A proline in a surface loop stands out in this site on bis(5'-nucleosyl)-tetraphosphatase (symmetrical) from Facklamia, where it sits beside a helical face of hydrophobic and charged side chains. An 81-residue minibinder is modelled against this surface. All structures and binding effects here come from computational assessment of modelled interfaces, not from measurement.

Target sequence: MKMITYQTNWLTISRDELIERLRIKLSPKRFKHVLGVEATGMMLAKRYHESVEKVSIVCLMHDYAKEMPDAQLLELALAYYPKENLRLANGAIWHGFAAAQICRQEFACQDDEILQAIAFHTTGQPDMSQLAKILYLADYIEPGRQFEGVDRIRKKAFENLDQACYDKIRMSFSHLMDQSAVIYPLQLEAYNAWTQRIKKEGVI

Starting binder sequence: MSKAKKLLQKLWDIYQYWNDNYEDLTEEEVEELELEAASIAEELAKEEMDDDEEAEYFMLMLALYVVLEAYDYSLEEEEEQ

Folding the sequences together gives this model.
């Protein structure tokens, strides 16, 4: 069943065409996750008065490159975000930049807000648009997620978008440290900037 | 347990079964799950729910929507082939 029809020219393909490409490119489990992210993101878009079509696009696109080989991921990521230190990262960081490059190159997307939301959806950014915040959070709270504490963040997401995003930033950073993962510098920059802003607002 | 909580648990059971098996269910099995879920939702509409129960119901209906959508797209592939 179709929830929306794309009526703008942000992409050269329809939602149905994008969905079919995703179904072919992704495992069934990843495809279901992407649909869950879109559904969750569209509900957040309604709550926060964001473009539902833009949110659908970024949610469907965010994992488009997720299951591509690492060599292709890095090549596409560097084409979008030419930072040599990307070579220190991995597919978890690369696939967002790669998906943004595909969105720009193959689907002719010229909207920088859409492209940045996709590109940085794993790391976050120091200064995120509302569109970026919605995708960032929808990826974390979609109905298929079952980690401890997810229901609290789901509730907060519909009450206060920034607080929920900050909770994700903190939990994601803590998780990376628990795994002894290499932390890509942008993730630390996002954490620091968000922490400073939230403390100034007196919430922490 | 309140009637609303019992009904929500039944919906969770339907979701979990569908989610775990969505690639393997027949059209007839999916129709039965949809009808059962719709019947429970109609009963829930008659119940008073607190804020936590309302939030749970919202996420559960969203979860069921996602599983149905994923299943429907798998059927479109088969029909075209």
């Amino acid at each position: 069943m179709k929830m929306i029809t794309y009526q703008t020219n942000w992409l050269t393909i329809s939602r149905d065409e994008l969905i079919e490409r995703l179904r072919i490119k992704l495992s069934p489990k990843r495809f279901k996750h992407v649909l869950g992210v879109e559904a969750t993101g569209m509900m957040l878009a309604k709550r926060y008065h964001e473009s539902v079509e833009k949110v659908s696009i970024v949610c469907l696109m965010h994992d488009y490159a997720k299951e591509m080989p690492d060599a292709q991921l890095l090549e596409l990521a560097l084409a979008y975000y030419p930072k040599e230190n990307l070579r220190l990262a991995n597919g978890a960081i690369w696939h967002g930049f790669a998906a943004a490059q595909i969105c720009r190159q193959e689907f002719a997307c010229q909207d920088d807000e859409i492209l940045q939301a996709i590109a940085f959806h794993t790391t976050g950014q120091p200064d995120m648009s509302q569109l970026a915040k919605i995708l960032y959070l929808a990826d974390y709270i979609e109905p298929g997620r079952q980690f401890e504490g997810v229901d609290r963040i789901r509730k907060k997401a519909f009450e206060n978008l920034d607080q929920a995003c900050y909770d994700k930033i903190r939990m994601s950073f803590s998780h990376l440290m628990d795994q002894s993962a290499v932390i890509y510098p942008l993730q630390l920059e996002a954490y620091n900037a968000w922490t400073q802003r939230i403390k100034k607002e007196g919430v922490i | 347990m309140s009637k609303a909580k019992k009904l929500l648990q039944k919906l969770w059971d339907i979701y979990q079964y569908w989610n775990d098996n969505y690639e393997d269910l027949t059209e007839e099995e999916v129709e039965e799950l949809e009808l059962e879920a719709a019947s429970i939702a109609e009963e829930l509409a008659k119940e008073e729910m607190d804020d936590d129960e309302e939030a749970e119901y919202f996420m559960l209906m969203l979860a069921l929507y996602v599983v149905l959508e994923a299943y429907d797209y798998s059927l479109e592939e088969e029909e075209e082939q």

Binder helix 3 lies along the site, while helix 1 reaches target Pro28 and Lys32. Substitutions always refer to the binder. Each candidate is made from, and compared with, the template, the best design up to that point.

## Candidate 1

Helix 3 receives p.Ala63Ile, p.Glu69Phe and p.Glu77Lys. In the template, Ala63 touches target Pro143, Glu69 pairs with target Arg15 and rests on Leu35, and Glu77 pairs with target Arg23. The result is a large predicted loss, with no reliably modelled complex. Crowding at the proline or removal of salt bridges could be responsible, but the effects cannot be separated.

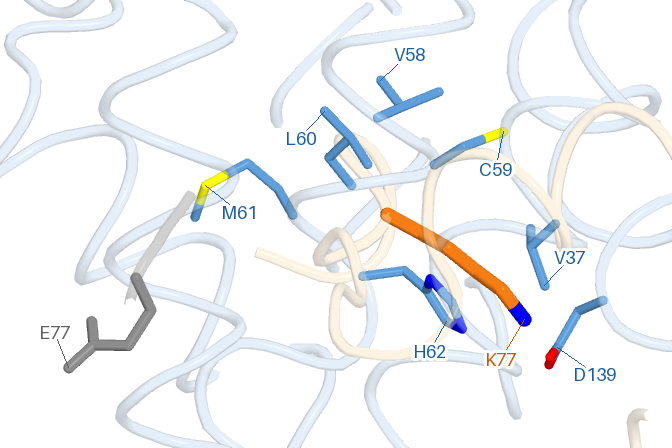
The p.Glu77Lys site, with the variant laid onto the earlier pose, showing the old side chain in gray, the new one in orange and target residues, including Met61, His62 and Asp139, in blue. The close-ups each come from a single predicted structure, whose polar contacts are dashed; the text counts only contacts that most of the models share.

## Candidate 2

In helix 1, p.Tyr22Phe removes a hydroxyl from a residue that hydrogen-bonds to the backbone of target Pro28 and lies against target Lys32. Predicted binding is unchanged. Phe22 only grazes Pro28, so the hydrogen bond appears dispensable.

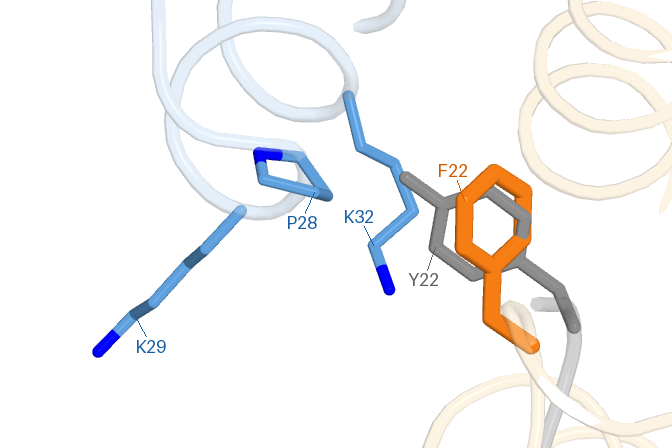
The p.Tyr22Phe substitution beside target Pro28, Lys29 and Lys32.

## Candidate 3

This candidate combines p.Val66Pro, p.Glu69Gln and p.Asp72Asn in helix 3. Val66 sits against target Leu35 and Gly36, Glu69 pairs with target Arg15, and Asp72 has no persistent partner. Predicted binding is greatly reduced, and the binder finds no dependable placement. Proline tends to disrupt a helix and glutamine cannot form a salt bridge, so either might contribute.

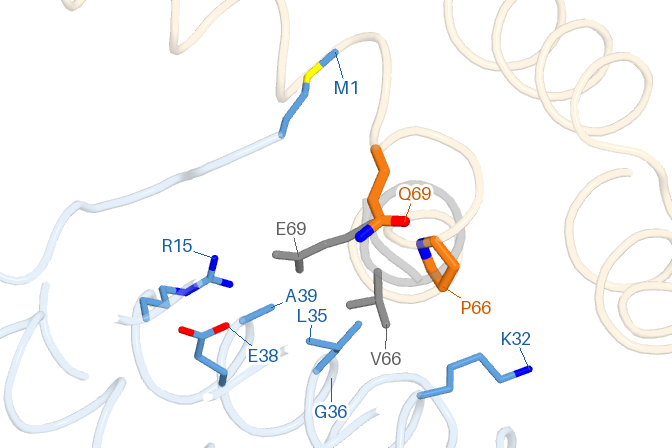
The p.Glu69Gln and p.Val66Pro substitutions, laid onto the earlier pose, near target Arg15, Leu35 and Gly36.

## Candidate 4

The single substitution p.Met59Phe alters a helix 3 residue in contact with target Pro143 and Arg154. Predicted binding is improved. Phe59 keeps both partners and also reaches target Thr40 and Phe158, suggesting that a broad, rigid ring fills this largely nonpolar hollow better than a flexible chain. The candidate becomes the template.

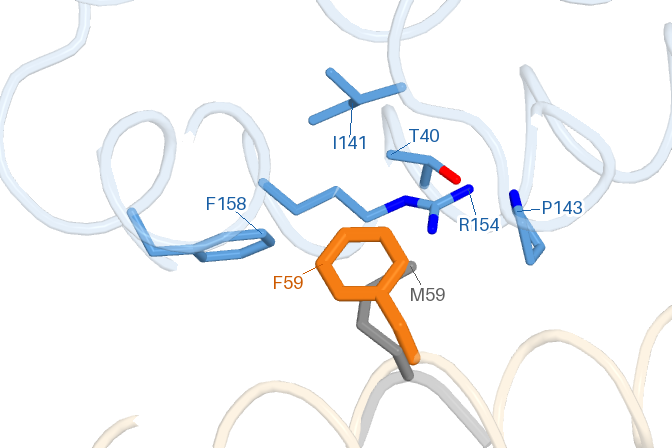
The p.Met59Phe substitution among target Thr40, Ile141, Pro143, Arg154 and Phe158.

## Candidate 5

Near the end of helix 3, p.Glu77Ala shortens the side chain that forms a salt bridge with target Arg23. There is no predicted gain or loss. Ala77 still touches Arg23, and the ion pair probably adds little, as is common at a solvent-exposed edge. The template is retained.

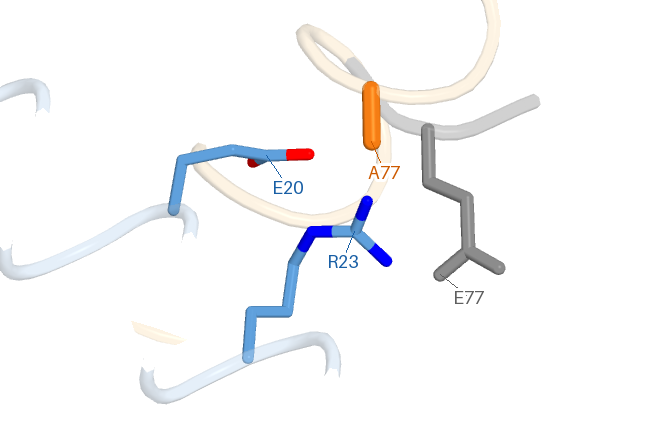
The p.Glu77Ala substitution near target Glu20 and Arg23.

## Candidate 6

Helix 3 takes p.Ala63Gly and p.Ser74Tyr. Ala63 rests on target Pro143, whereas Ser74 makes no lasting target contact. A large predicted gain follows.

Tyr74 lies against target Arg23, Pro28 and Phe31, and Gly63 scarcely meets Pro143. In helix 1, binder Tyr15 now touches Pro143 and hydrogen-bonds to the backbone of target Pro143 and Gly144, while binder Asn19 loses its backbone hydrogen bond with target Lys32. The new ring plausibly covers unused surface, and glycine may let the loop settle near Tyr15, although neither substitution is tested alone. Both are carried forward.

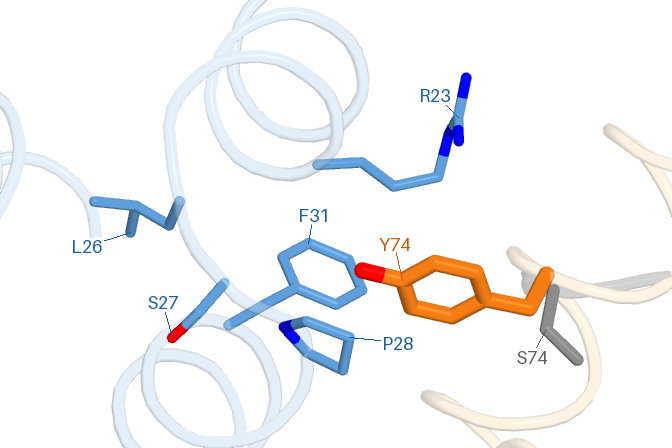
The p.Ser74Tyr substitution facing target Arg23, Pro28 and Phe31.

## Candidate 7

Here p.Tyr15His accompanies p.Leu62Ile and p.Val66Leu. Tyr15 bonds to the target loop at Pro143 and Gly144; in helix 3, Leu62 contacts target Ala39, Thr40 and Pro143, and Val66 contacts target Leu35 and Gly36. The predicted loss is large, and modelling yields no trustworthy arrangement. Histidine may be too short to reach the loop, and altered branching may fit poorly against the small residues of the target helix.

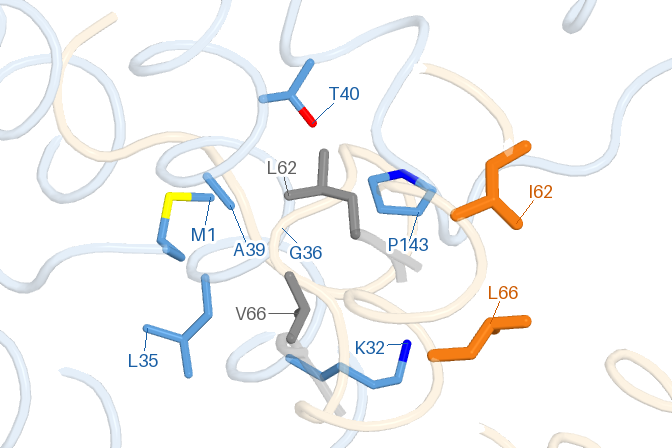
The p.Leu62Ile and p.Val66Leu substitutions, laid onto the earlier pose, near target Leu35, Gly36, Ala39, Thr40 and Pro143.

## Candidate 8

With p.Glu77Lys alone, the charge is reversed on a residue that pairs with target Arg23 but also lies near target Glu20. Predicted binding stays level. Lys77 still leans on Arg23 despite their like charges. This position seems indifferent to charge, which points to the other substitutions as the likelier cause of the predicted loss in candidate 1.

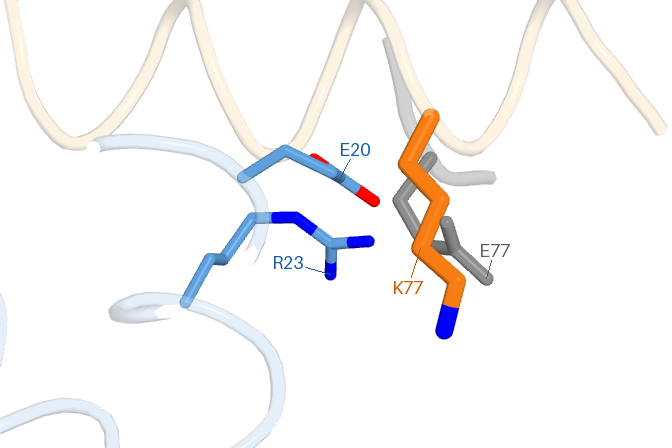
The p.Glu77Lys substitution near target Glu20 and Arg23.

## Candidate 9

Early in helix 3, p.Ala55Asp and p.Phe58Leu replace an alanine that just brushes target Lys155 and a ring lying on target Met43 and Phe158. Predicted binding is reduced.

Asp55 forms a salt bridge with Lys155, Leu58 keeps only Met43, and binder Leu62 shifts from target Thr40 toward Met43. The ion pair may not repay the cost of partly burying a carboxylate, or the lost Phe158 contact may matter. Neither substitution is kept.

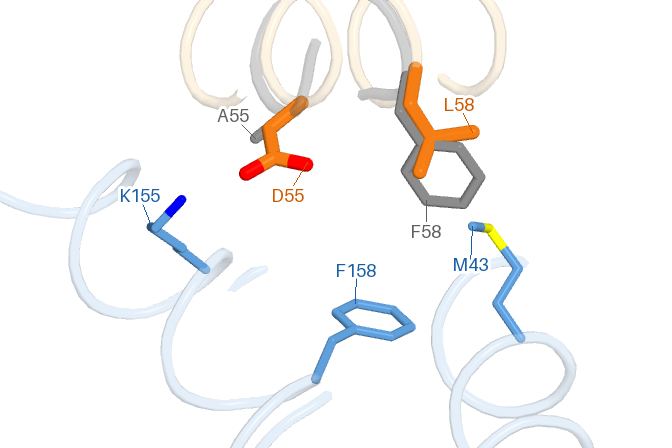
The p.Phe58Leu and p.Ala55Asp substitutions by target Met43, Lys155 and Phe158.

## Candidate 10

The substitutions are p.Tyr22Phe, p.Ala55Val and p.Glu77Ala. Tyr22 contacts target Pro28 and Lys32, with a hydrogen bond to the former, Ala55 lightly touches target Lys155, and Glu77 pairs with target Arg23. Together they give a predicted gain.

Phe22 keeps both neighbours, Ala77 stays against Arg23, and Val55 nestles against target Arg154 and Lys155. Binder Tyr73 also gains target Leu35, while binder Tyr15 loses its nonpolar contact with target Pro143. Because the substitutions at 22 and 77 are each neutral on earlier templates, valine covering the aliphatic stems of the basic residues is the likeliest explanation, though it is not isolated. All three enter the template.

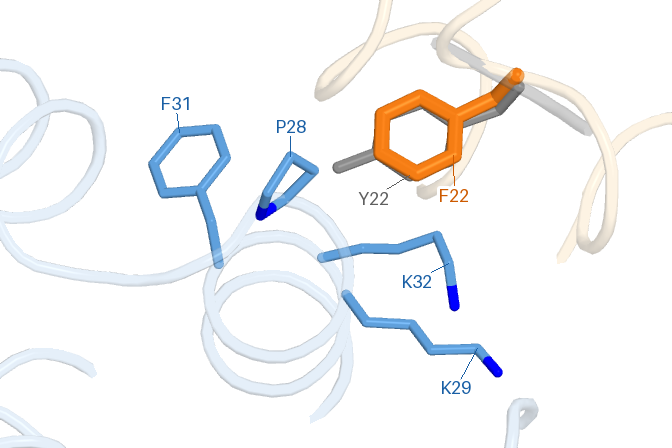
The p.Tyr22Phe substitution with target Pro28, Lys29, Phe31 and Lys32.

## Candidate 11

Side chains are lengthened by p.Asn19Gln, p.Val67Leu and p.Ala77Met. Asn19 hydrogen-bonds to target Lys32, Val67 is marginally in contact with the same lysine, and Ala77 touches target Arg23. Predicted binding is unchanged.

Gln19 still bonds to Lys32, now through a backbone hydrogen bond as well, and Leu67 and Met77 find no new partners. Binder Phe22, Ala70 and Tyr73 lose contact with target Pro28, Lys32 and Leu35, respectively. The extra length apparently brings no net benefit, and the template stands.

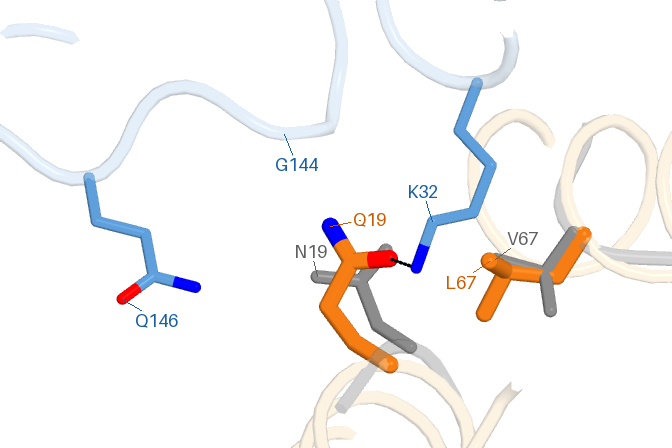
The p.Asn19Gln and p.Val67Leu substitutions near target Lys32, Gly144 and Gln146.

## Candidate 12

This candidate carries p.Tyr15Phe, p.Phe59Met and p.Glu69Leu. Tyr15 bonds to the backbone of target Pro143 and Gly144, Phe59 fills the hollow of target Thr40, Ile141, Pro143, Arg154 and Phe158, and Glu69 pairs with target Arg15. Predicted binding falls sharply, leaving no credible docked structure. The reversion at 59 undoes an earlier predicted gain, and removal of the hydroxyl and carboxylate probably compounds it.

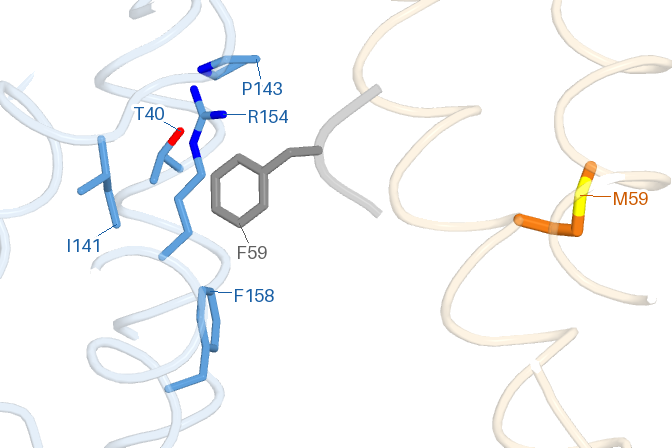
The p.Phe59Met substitution, laid onto the earlier pose, among target Thr40, Ile141, Pro143, Arg154 and Phe158.

## Candidate 13

In this pairing, p.Asn19Asp charges the hydrogen-bonding partner of target Lys32, and p.Phe58Leu replaces a ring that now contacts only target Met43. No predicted gain or loss emerges.

Asp19 forms a salt bridge with Lys32, Leu58 keeps Met43, and binder Leu62 also reaches that methionine. Both positions seem tolerant, unless their effects cancel. This casts some suspicion on Asp55 in candidate 9, although the templates differ.

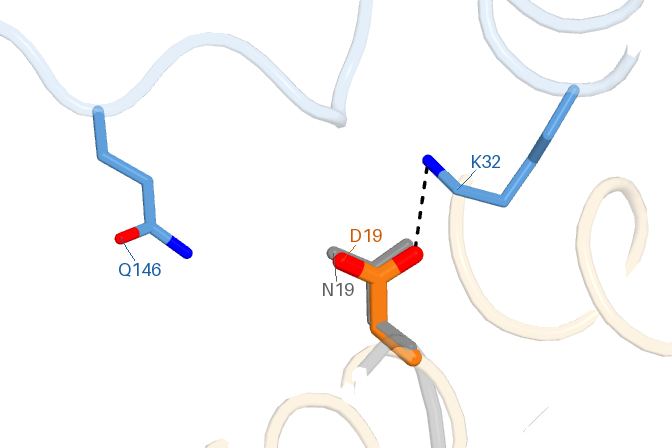
The p.Asn19Asp substitution near target Lys32 and Gln146.

## Candidate 14

The helix 1 substitution p.Trp12Phe shrinks a ring that only skims target Gln146. Predicted binding remains the same. Phe12 has no consistent target contact, suggesting that this position is peripheral.

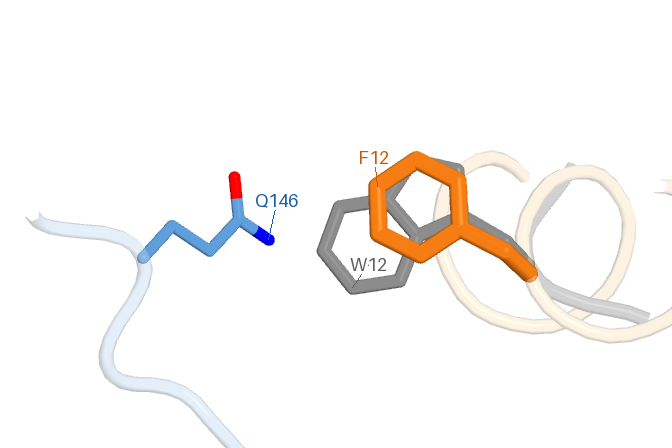
The p.Trp12Phe substitution near target Gln146.

## Candidate 15

Helix 3 aromatics are exchanged by p.Phe58Trp and p.Tyr73Ile. Phe58 touches target Met43, and Tyr73 covers target Ile19, Phe31 and Leu35. The pair leaves predicted binding unchanged.

Trp58 holds no steady contact, while Ile73 keeps Ile19 and Phe31 and trades Leu35 for target Arg23. Binder Gln16 loses its hydrogen bond to target Gln146, and binder Ala70 parts from target Lys32. An aliphatic side chain appears adequate at 73, and position 58 seems to contribute little in this template.

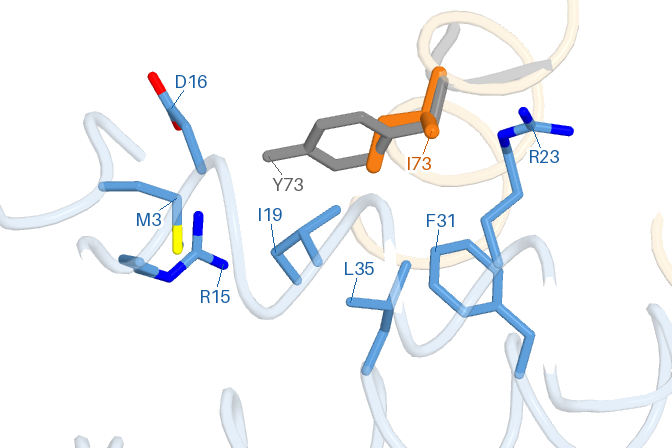
The p.Tyr73Ile substitution by target Ile19, Arg23, Phe31 and Leu35.

## Candidate 16

In helix 3, p.Glu56Gln neutralizes a residue without a regular target partner. Predicted binding is unaffected. Gln56 likewise stays clear of the target, which probably explains the result.

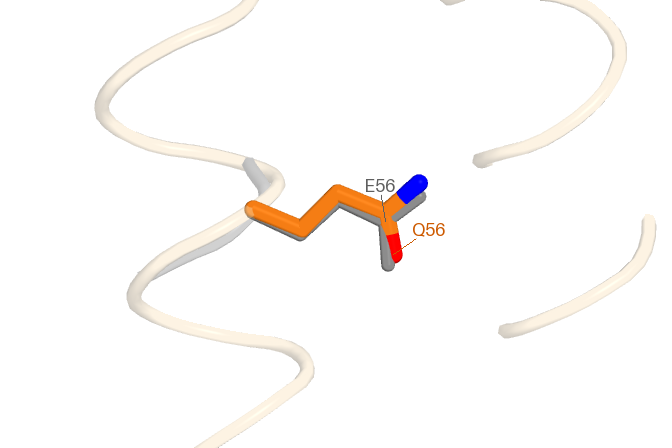
The p.Glu56Gln substitution, with no target residue close enough to be drawn.

## Candidate 17

Helix 3 receives p.Phe59Val, p.Glu69Arg and p.Tyr73Phe. Phe59 occupies the hollow beside target Pro143, Glu69 pairs with target Arg15, and Tyr73 lies on target Ile19, Phe31 and Leu35. The outcome is a large predicted loss.

Val59 retains only target Pro143 and Arg154, Arg69 forfeits the salt bridge and hardly reaches Leu35, and Phe73 keeps the tyrosine's partners. Binder Tyr15 loses its bond to target Gly144, and binder Val55 moves from target Arg154 toward Asp151. An underfilled hollow and a positive charge near Arg15 are the probable causes, in unknown proportion.

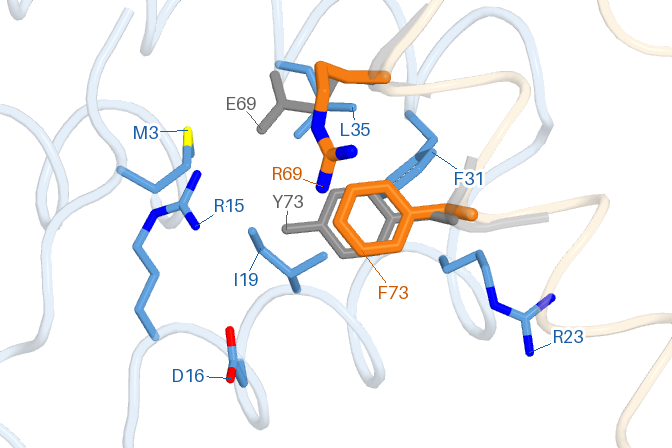
The p.Tyr73Phe and p.Glu69Arg substitutions near target Arg15, Ile19, Phe31 and Leu35.

## Final design and site preferences

The best design overall is candidate 10, which carries p.Tyr22Phe, p.Ala55Val, p.Met59Phe, p.Ala63Gly, p.Ser74Tyr and p.Glu77Ala. Its interface is modelled with confidence, and its predicted binding is greatly improved over the start.

Final binder sequence: MSKAKKLLQKLWDIYQYWNDNFEDLTEEEVEELELEAASIAEELAKEEMDDDEEVEYFFLMLGLYVVLEAYDYYLEAEEEQ

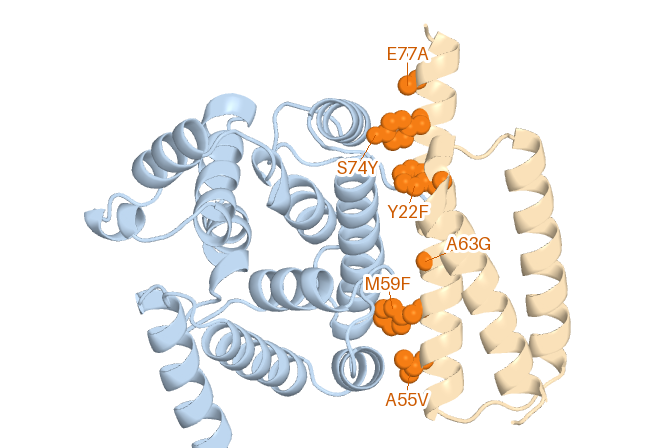
The whole final complex, with the target in pale blue, the binder in pale orange and side chains that differ from the start as orange spheres.

The predictions favor broader nonpolar coverage at both ends of the site along binder helix 3. The clearest preference is for phenylalanine at 59, between target Thr40, Pro143, Arg154 and Phe158. Tyrosine at 74, over target Arg23, Pro28 and Phe31, is favored together with glycine at 63, and a small hydrophobic residue such as valine appears to suit 55. Position 73 accepts tyrosine or isoleucine against target Ile19 and Phe31.

The predictions also favor keeping binder Tyr15 at the Pro143 loop, Leu62 and Val66 against the target helix, and Glu69 opposite target Arg15. Every candidate altering one of them shows a large predicted loss, though always alongside other substitutions. Binder positions 12, 19, 22, 56, 58, 67 and 77 appear more permissive, and salt bridges to target Arg23, Lys32 or Lys155 from the positions varied bring no evident predicted gain. On this evidence, the changes to avoid are a smaller side chain at 59, loss of the acid at 69, proline within helix 3 and, more tentatively, bulk at 63 or aspartate at 55.